The starting design was an antibody Fv, modelled against a helical stretch and a neighbouring strand of a stress-induced protein from Pseudomonas.

Target: MFDLLKPTLYVRVYRNRMLIRELQAQREQDVHASFSTERLLVGQFNEARVALRQAIKLMLRGKWMSMAPTILVQPMEMTEGGLSQVEERIFHELGAGVGGRRVRVHIGDELNDEAVRRQLDGR

Starting design: VH: QVQLVESGGGVVQPGRSLRLSCAASGFTFNEYEMHWVRQAPGKGLEWVAVMVGVISFTDYVDSVKGRFTISRDNSKNTLYLQMNRLRAEDTAVYYCARDEPDIDEDGILDDFYGMDVWGQGTTVTVSS VL: DIQMTQSPSSLSASVGDRVTITCRASQGISNFLGWYQQKPGKAPKRLIYAASTLDSGVPSRFSGSGSGTEFTLTISSVQPEDFVTYYCLQYSALQYTFGGGTKVEIK

This is the structural model for those sequences.
Amino acid sequence: MFDLLKPTLYVRVYRNRMLIRELQAQREQDVHASFSTERLLVGQFNEARVALRQAIKLMLRGKWMSMAPTILVQPMEMTEGGLSQVEERIFHELGAGVGGRRVRVHIGDELNDEAVRRQLDGR
Amino acid sequence: QVQLVESGGGVVQPGRSLRLSCAASGFTFNEYEMHWVRQAPGKGLEWVAVMVGVISFTDYVDSVKGRFTISRDNSKNTLYLQMNRLRAEDTAVYYCARDEPDIDEDGILDDFYGMDVWGQGTTVTVSS
Amino acid sequence: DIQMTQSPSSLSASVGDRVTITCRASQGISNFLGWYQQKPGKAPKRLIYAASTLDSGVPSRFSGSGSGTEFTLTISSVQPEDFVTYYCLQYSALQYTFGGGTKVEIK
């Protein structure tokens, strides 16, 4: 795999909003959709999946359509006390559901680009 | 019946700001991608910016990144272009245009059609 | 970004002539190519999308062809109202790019 053909995406999830960073292009996009409920950051899974997939398709349009992205998903809200296994699975499934080749979920502080790459490399 | 009407153009000094408006009627505004395109006097067309549908995705031509901001207010059926730190080379007629989304077999937007309906334009002149 | 090279920049024709205008893309754009007509002082009007699909209400004397990197607009028998300017547009990448334009003038 060539690095310029292997996209890395950092997706921060807020209530009814996702901020998507494409690390190689040094580019961010805000995306809004009605996917949060009062109890769950991602309560309407298909709404989140469709919005995220549409945004990724637009960001990567005409660049490297043959390469599936590596995606780090980070919930930025509603994480008090940590995530249940179900909640963590939902974020993982969100990344996988939009075509992520490798998907990881991060909980904690916002990461810089180097830290994102470390999380996705598994070391 | 489908109509786009731009306003807010004028003559301004370099370094100043202007906000353009584009009023839409005759269609369901929030279902369409919206663009700004400009044309300098005696020159060709230059695409400036896009606002994609309900997810509010945006992109810009490089020469205006960081200076121009596209936005929309769906409750008013209005598209905006906030233009800051204007330069002489921004002098142009500014058009808004709509772009019907193309939906792929998975129900995801592809926007394969290009801009179909244009406004008549508003003129921005930046001169010292 | 994707650059569009449109040629010629101008041409002269008589009513009834066949007119051909070309656009070349700096990379493959499949069929994501439109053709636009602009009359002086007016907004552009779409003639063709998807390289070859005629827009509603556009006369059948207009046709488009090509895919990948090379595209052609043809006017089979040019009419008095056709002596205006034409642009190609790529919409393969999200940053759309127009060709430089072709002015069709009466001979």

Numbering runs sequentially along each chain, and binder residues are labelled heavy or light. In CDR-H2, heavy Val52, Ile55 and Phe57 covered a largely nonpolar patch around target Ala55 and Leu58, while heavy Asp59 paired with target Arg27. Aspartates in CDR-H3 met target Arg53, Lys57 and Arg61, and the CDR-L3 backbone also hydrogen-bonded to that last arginine. All structures and binding changes here were computed, not measured.

The first mutant had tyrosine in place of heavy Phe57, glutamate in place of heavy Asp106 and glutamine in place of light Ser92, and was predicted to bind far worse. No reliable pose emerged, leaving only the old contacts to reason from. Heavy Phe57 had nestled against target Gln29, Ala55, Leu58 and Met59, where a hydroxyl may be costly to bury. The longer glutamate may also have shifted the salt bridge to target Arg53.

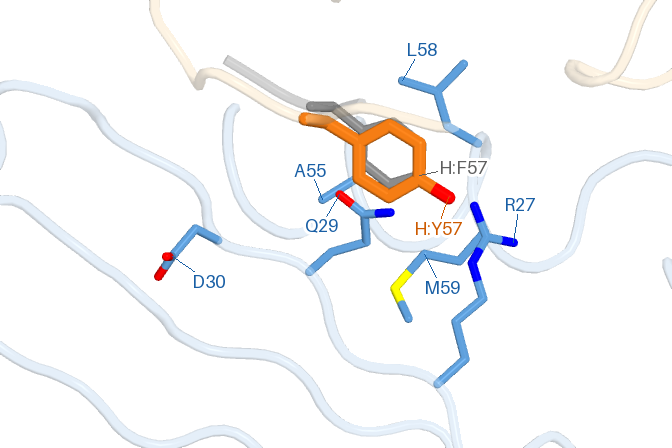
Tyrosine in place of heavy Phe57, overlaid on the earlier pose near target Gln29, Leu58 and Met59, with the old side chain gray, the new orange and the target blue. Here and below, any dashes link polar atoms that lie close in one sampled model; the description keeps to bonds found in a majority of the models.

With arginine in place of heavy Ser56, glycine in place of light Tyr91 and tryptophan in place of light Leu94, the next mutant was expected to be a weaker binder. Its placement was uncertain. Glycine could have loosened the backbone that held target Arg61, and tryptophan may have been too bulky for the leucine's spot against target Leu58.

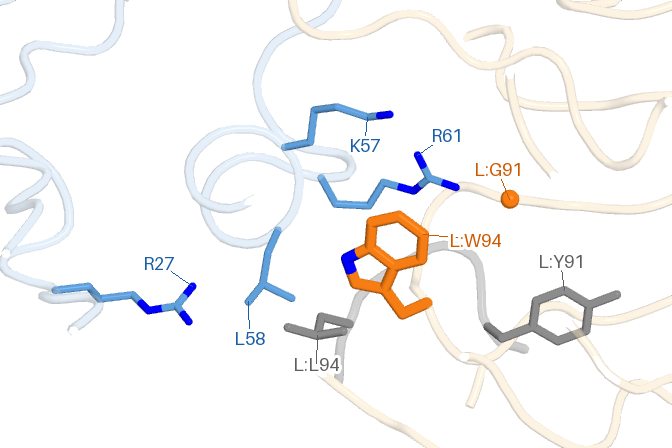
Tryptophan in place of light Leu94 and glycine in place of light Tyr91, with target Leu58 and Arg61.

Threonine in place of heavy Phe57, glutamine in place of heavy Leu109 and valine in place of heavy Asp111 gave a mutant predicted to bind much worse. It could not be placed with confidence. The side chains that had rested on target Gln54 and paired with target Arg61 both changed, and threonine was probably too small to cover the phenylalanine's patch.

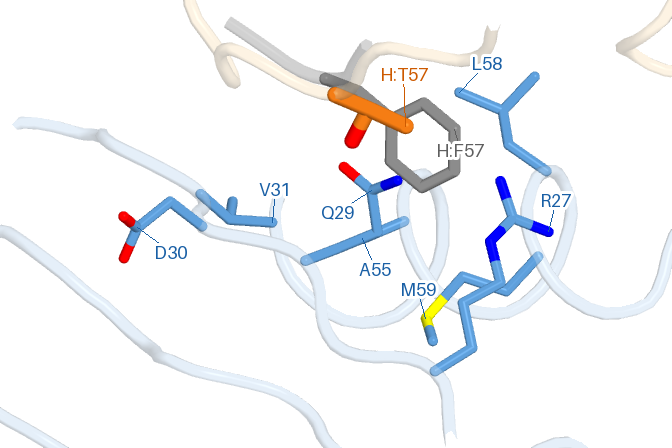
Threonine in place of heavy Phe57, overlaid on the earlier pose near target Ala55, Leu58 and Met59.

Another mutant combined alanine in place of heavy Thr58, glutamine in place of heavy Asp106 and aspartate in place of heavy Leu109. It was predicted to bind worse, and its pose was unresolved. Neutral glutamine could not keep the salt bridge to target Arg53, and aspartate put a charge where leucine had leaned on target Gln54. Heavy Thr58 had bonded through its backbone, which alanine could in principle still do.

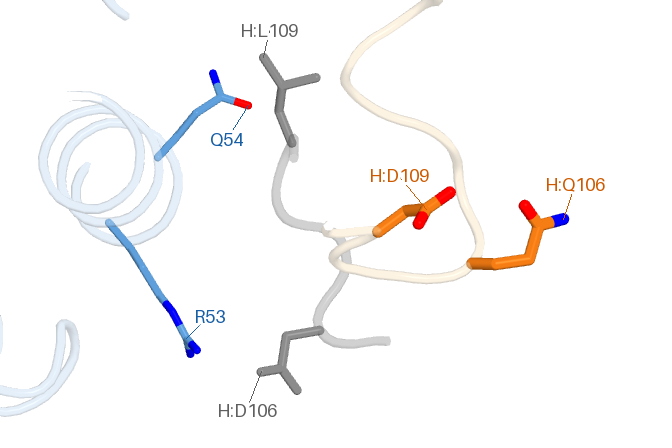
Aspartate in place of heavy Leu109 and glutamine in place of heavy Asp106, overlaid on the earlier pose beside target Arg53 and Gln54.

A mutant carrying tyrosine in place of heavy Ser56, glutamate in place of heavy Asp106 and proline in place of light Ser92 was expected to be a weaker binder. No dependable pose was found. Proline restricts the backbone and may have disturbed the hydrogen bond from light Ser92 to target Arg61, although the other mutations could equally have mattered.

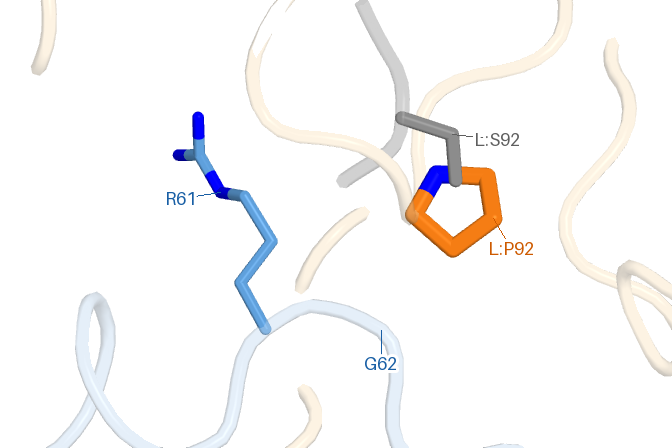
Proline in place of light Ser92, with target Arg61 and Gly62.

Proline in place of heavy Ile55, isoleucine in place of heavy Asp106 and asparagine in place of heavy Asp110 were predicted to make binding far worse. The model settled on no clear pose. Heavy Ile55 had sat among target Val31, Ala51, Gln54 and Ala55, with a backbone bond to target His32, and proline probably distorted that fit. The charges facing target Arg53 and Lys57 were also gone.

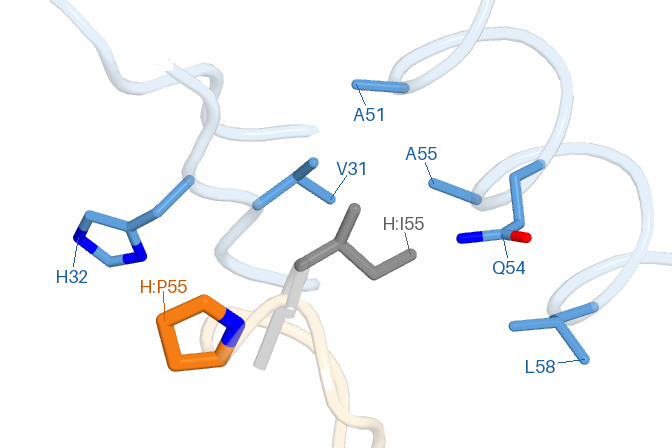
Proline in place of heavy Ile55, overlaid on the earlier pose near target Val31, His32 and Ala55.

Serine in place of heavy Val54, lysine in place of heavy Thr58 and phenylalanine in place of light Tyr96 gave a mutant predicted to bind better. The valine had only grazed target His32, whereas serine's hydroxyl could suit a polar partner, and the residue now hydrogen-bonded to target Gln54. Heavy Lys58 kept the backbone bond to target Gln29, and light Phe96 made no lasting contact. Heavy Lys65 came near the like charge of target Arg27. The new hydrogen bond was a plausible but unisolated cause, and all three mutations were carried into the running best.

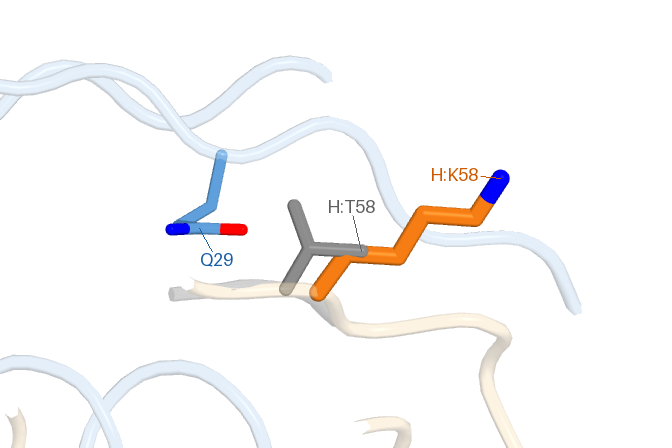
Lysine in place of heavy Thr58, with target Gln29.

On that background, arginine in place of heavy Asp106, arginine in place of light Tyr91 and lysine in place of light Ser92 made a mutant expected to be a far weaker binder. It had no trustworthy pose. Repulsion seemed likely, since each mutation put positive charge where the binder had met target Arg53 or Arg61.

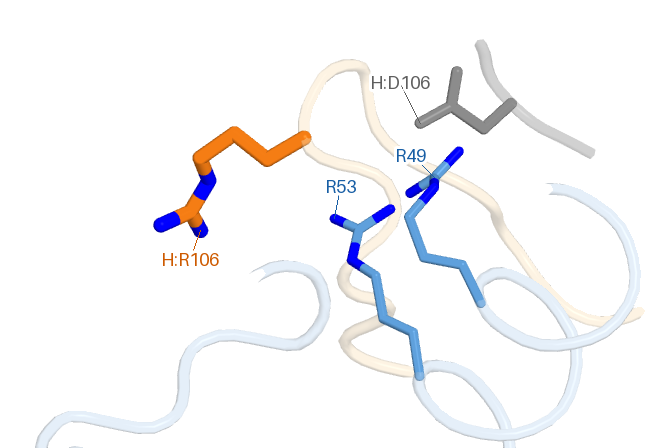
Arginine in place of heavy Asp106, overlaid on the earlier pose near target Arg49 and Arg53.

The mutant with asparagine in place of both heavy Asp59 and heavy Asp110, plus tryptophan in place of light Leu94, was predicted to bind much worse. Its position was uncertain. Asparagine resembles aspartate in shape but lacks the charge needed for the salt bridges to target Arg27 and Lys57. Tryptophan added bulk where leucine had lightly brushed target Leu58.

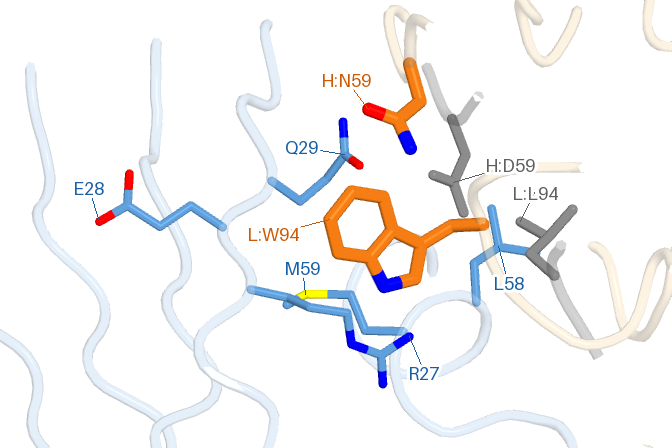
Tryptophan in place of light Leu94 and asparagine in place of heavy Asp59, with target Arg27 and Leu58.

Asparagine in place of heavy Val52, phenylalanine in place of heavy Ile55 and isoleucine in place of heavy Ser56 yielded a mutant expected to be a much weaker binder. No convincing pose resulted. Polar asparagine probably suited target Leu58 less well than valine had, and an aromatic ring may not have fitted the isoleucine's space against the helix.

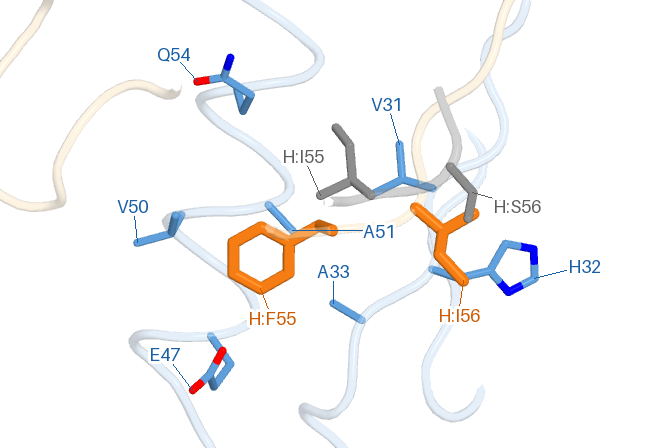
Phenylalanine in place of heavy Ile55 and isoleucine in place of heavy Ser56, near target Val31, His32 and Ala51.

With aspartate in place of heavy Ser56, valine in place of heavy Ile108 and tyrosine in place of heavy Asp111, the next mutant was predicted to bind better. The contacts did not explain why. Heavy Asp56 still only skimmed target Asp30 and His32, and the smaller valine kept target Arg53 and Gln54 but lost Val50. Target Arg61 lost its salt bridge to heavy Asp111 and its contacts with heavy Phe112 and light Tyr91. This mutant became the running best.

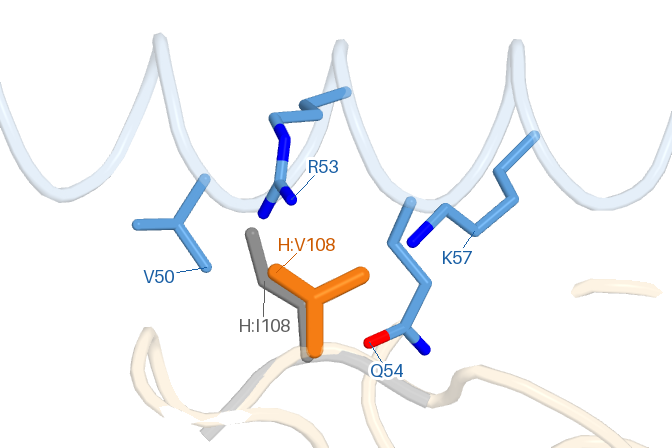
Valine in place of heavy Ile108, with target Val50, Arg53 and Gln54.

Valine in place of heavy Ser54, tyrosine in place of heavy Phe57 and threonine in place of heavy Lys58 were predicted to make binding far worse. The pose was unreliable. Valine gave up the hydroxyl available to target Gln54, and tyrosine again brought a polar group to the nonpolar patch. Two of the mutations were reversions, so their effect could not be separated from the tyrosine's.

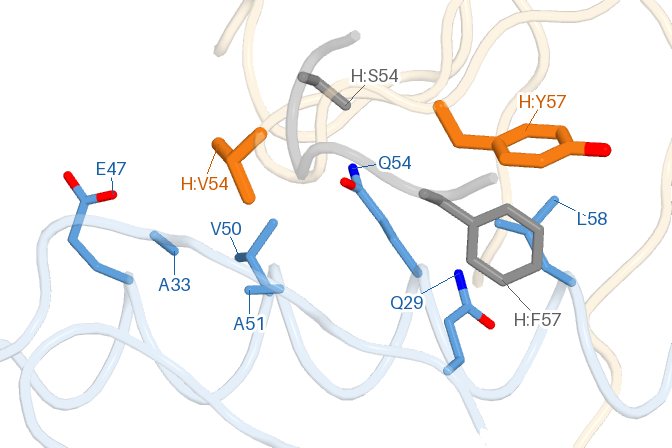
Tyrosine in place of heavy Phe57 and valine in place of heavy Ser54, with target Gln29, Gln54 and Leu58.

A mutant with serine in place of heavy Asp56, aspartate in place of heavy Tyr111 and proline in place of light Leu94 was expected to be a far weaker binder, even though the salt bridge to target Arg61 returned. Light Leu94 had rested on target Leu58 and made a backbone bond to target Lys63; proline, which has no backbone NH, kept neither contact. Heavy Phe57 also lost target Ala55 and Met59, and heavy Asp59 lost target Arg27, suggesting a wider shift in the fit.

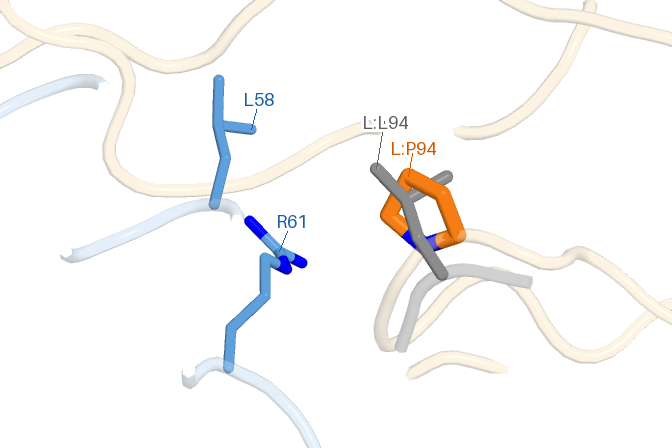
Proline in place of light Leu94, with target Leu58 and Arg61.

Glutamate in place of heavy Asp99, proline in place of heavy Leu109 and proline in place of light Gln95 produced a mutant predicted to bind better. The aspartate had made no stable contact, but the longer glutamate reached target Arg61, which also gained a salt bridge to heavy Glu33. Heavy Pro109 traded a backbone bond to target Gln54 for packing against Leu58. Heavy Ile55 also gained target Leu58 while losing Val31, His32 and Ala51. Light Pro95 stayed marginal to target Arg27. All three mutations were kept, with the credit shared.

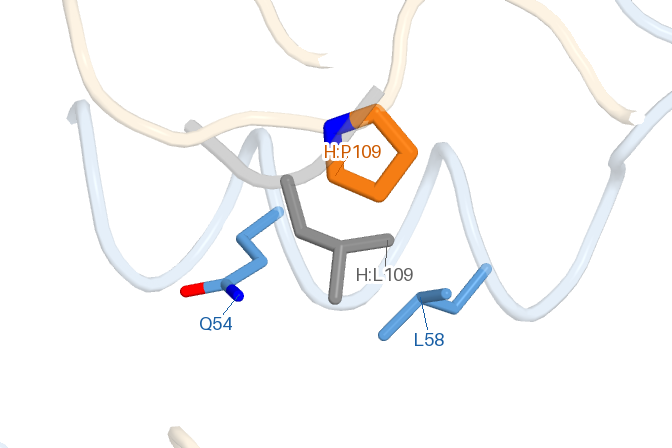
Proline in place of heavy Leu109, with target Gln54 and Leu58.

That mutant was the best overall, predicted to bind far better than the starting design, with moderate confidence in its interface. It carried heavy Ser54, Asp56, Lys58, Glu99, Val108, Pro109 and Tyr111, and light Pro95 and Phe96.

Final design: VH: QVQLVESGGGVVQPGRSLRLSCAASGFTFNEYEMHWVRQAPGKGLEWVAVMVGSIDFKDYVDSVKGRFTISRDNSKNTLYLQMNRLRAEDTAVYYCAREEPDIDEDGVPDYFYGMDVWGQGTTVTVSS VL: DIQMTQSPSSLSASVGDRVTITCRASQGISNFLGWYQQKPGKAPKRLIYAASTLDSGVPSRFSGSGSGTEFTLTISSVQPEDFVTYYCLQYSALPFTFGGGTKVEIK

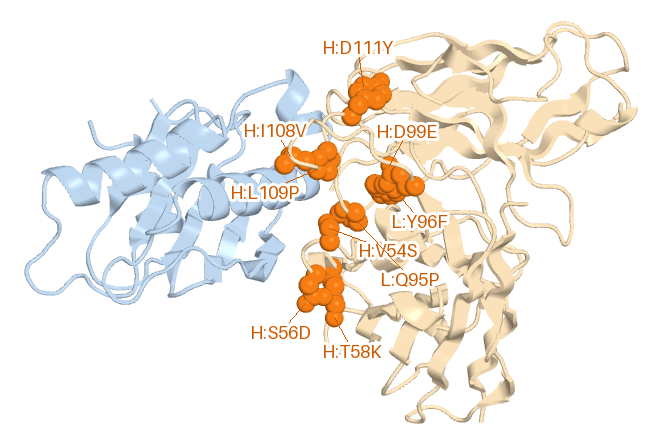
The whole final complex, with the target pale blue, the binder pale orange and the changed side chains as orange spheres.

The predictions favored a nonpolar core around target Leu58, ringed by acidic side chains, although no mutation was tested alone. The core used heavy Val52, Ile55, Phe57, Pro109 and Phe112, with a small hydrogen-bonding serine at heavy position 54 facing target Gln54. Around it, heavy Asp59 and Asp62 met target Arg27, heavy Asp104 and Asp106 met target Arg53, and heavy Glu33 and Glu99 met target Arg61. The CDR-L3 backbone held target Arg61 and Gly62, with light Leu94 and Phe96 against the arginine.

Every mutant that replaced heavy Ile55, Phe57, Asp106 or Asp110, or light Tyr91, Ser92 or Leu94, was predicted to bind worse. The predictions therefore favored keeping those side chains and avoiding polar groups in the core, extra bulk at light position 94 and added positive charge facing the target's arginines. Not every salt bridge was essential, since the one from heavy Asp111 was lost in a mutant predicted to bind better.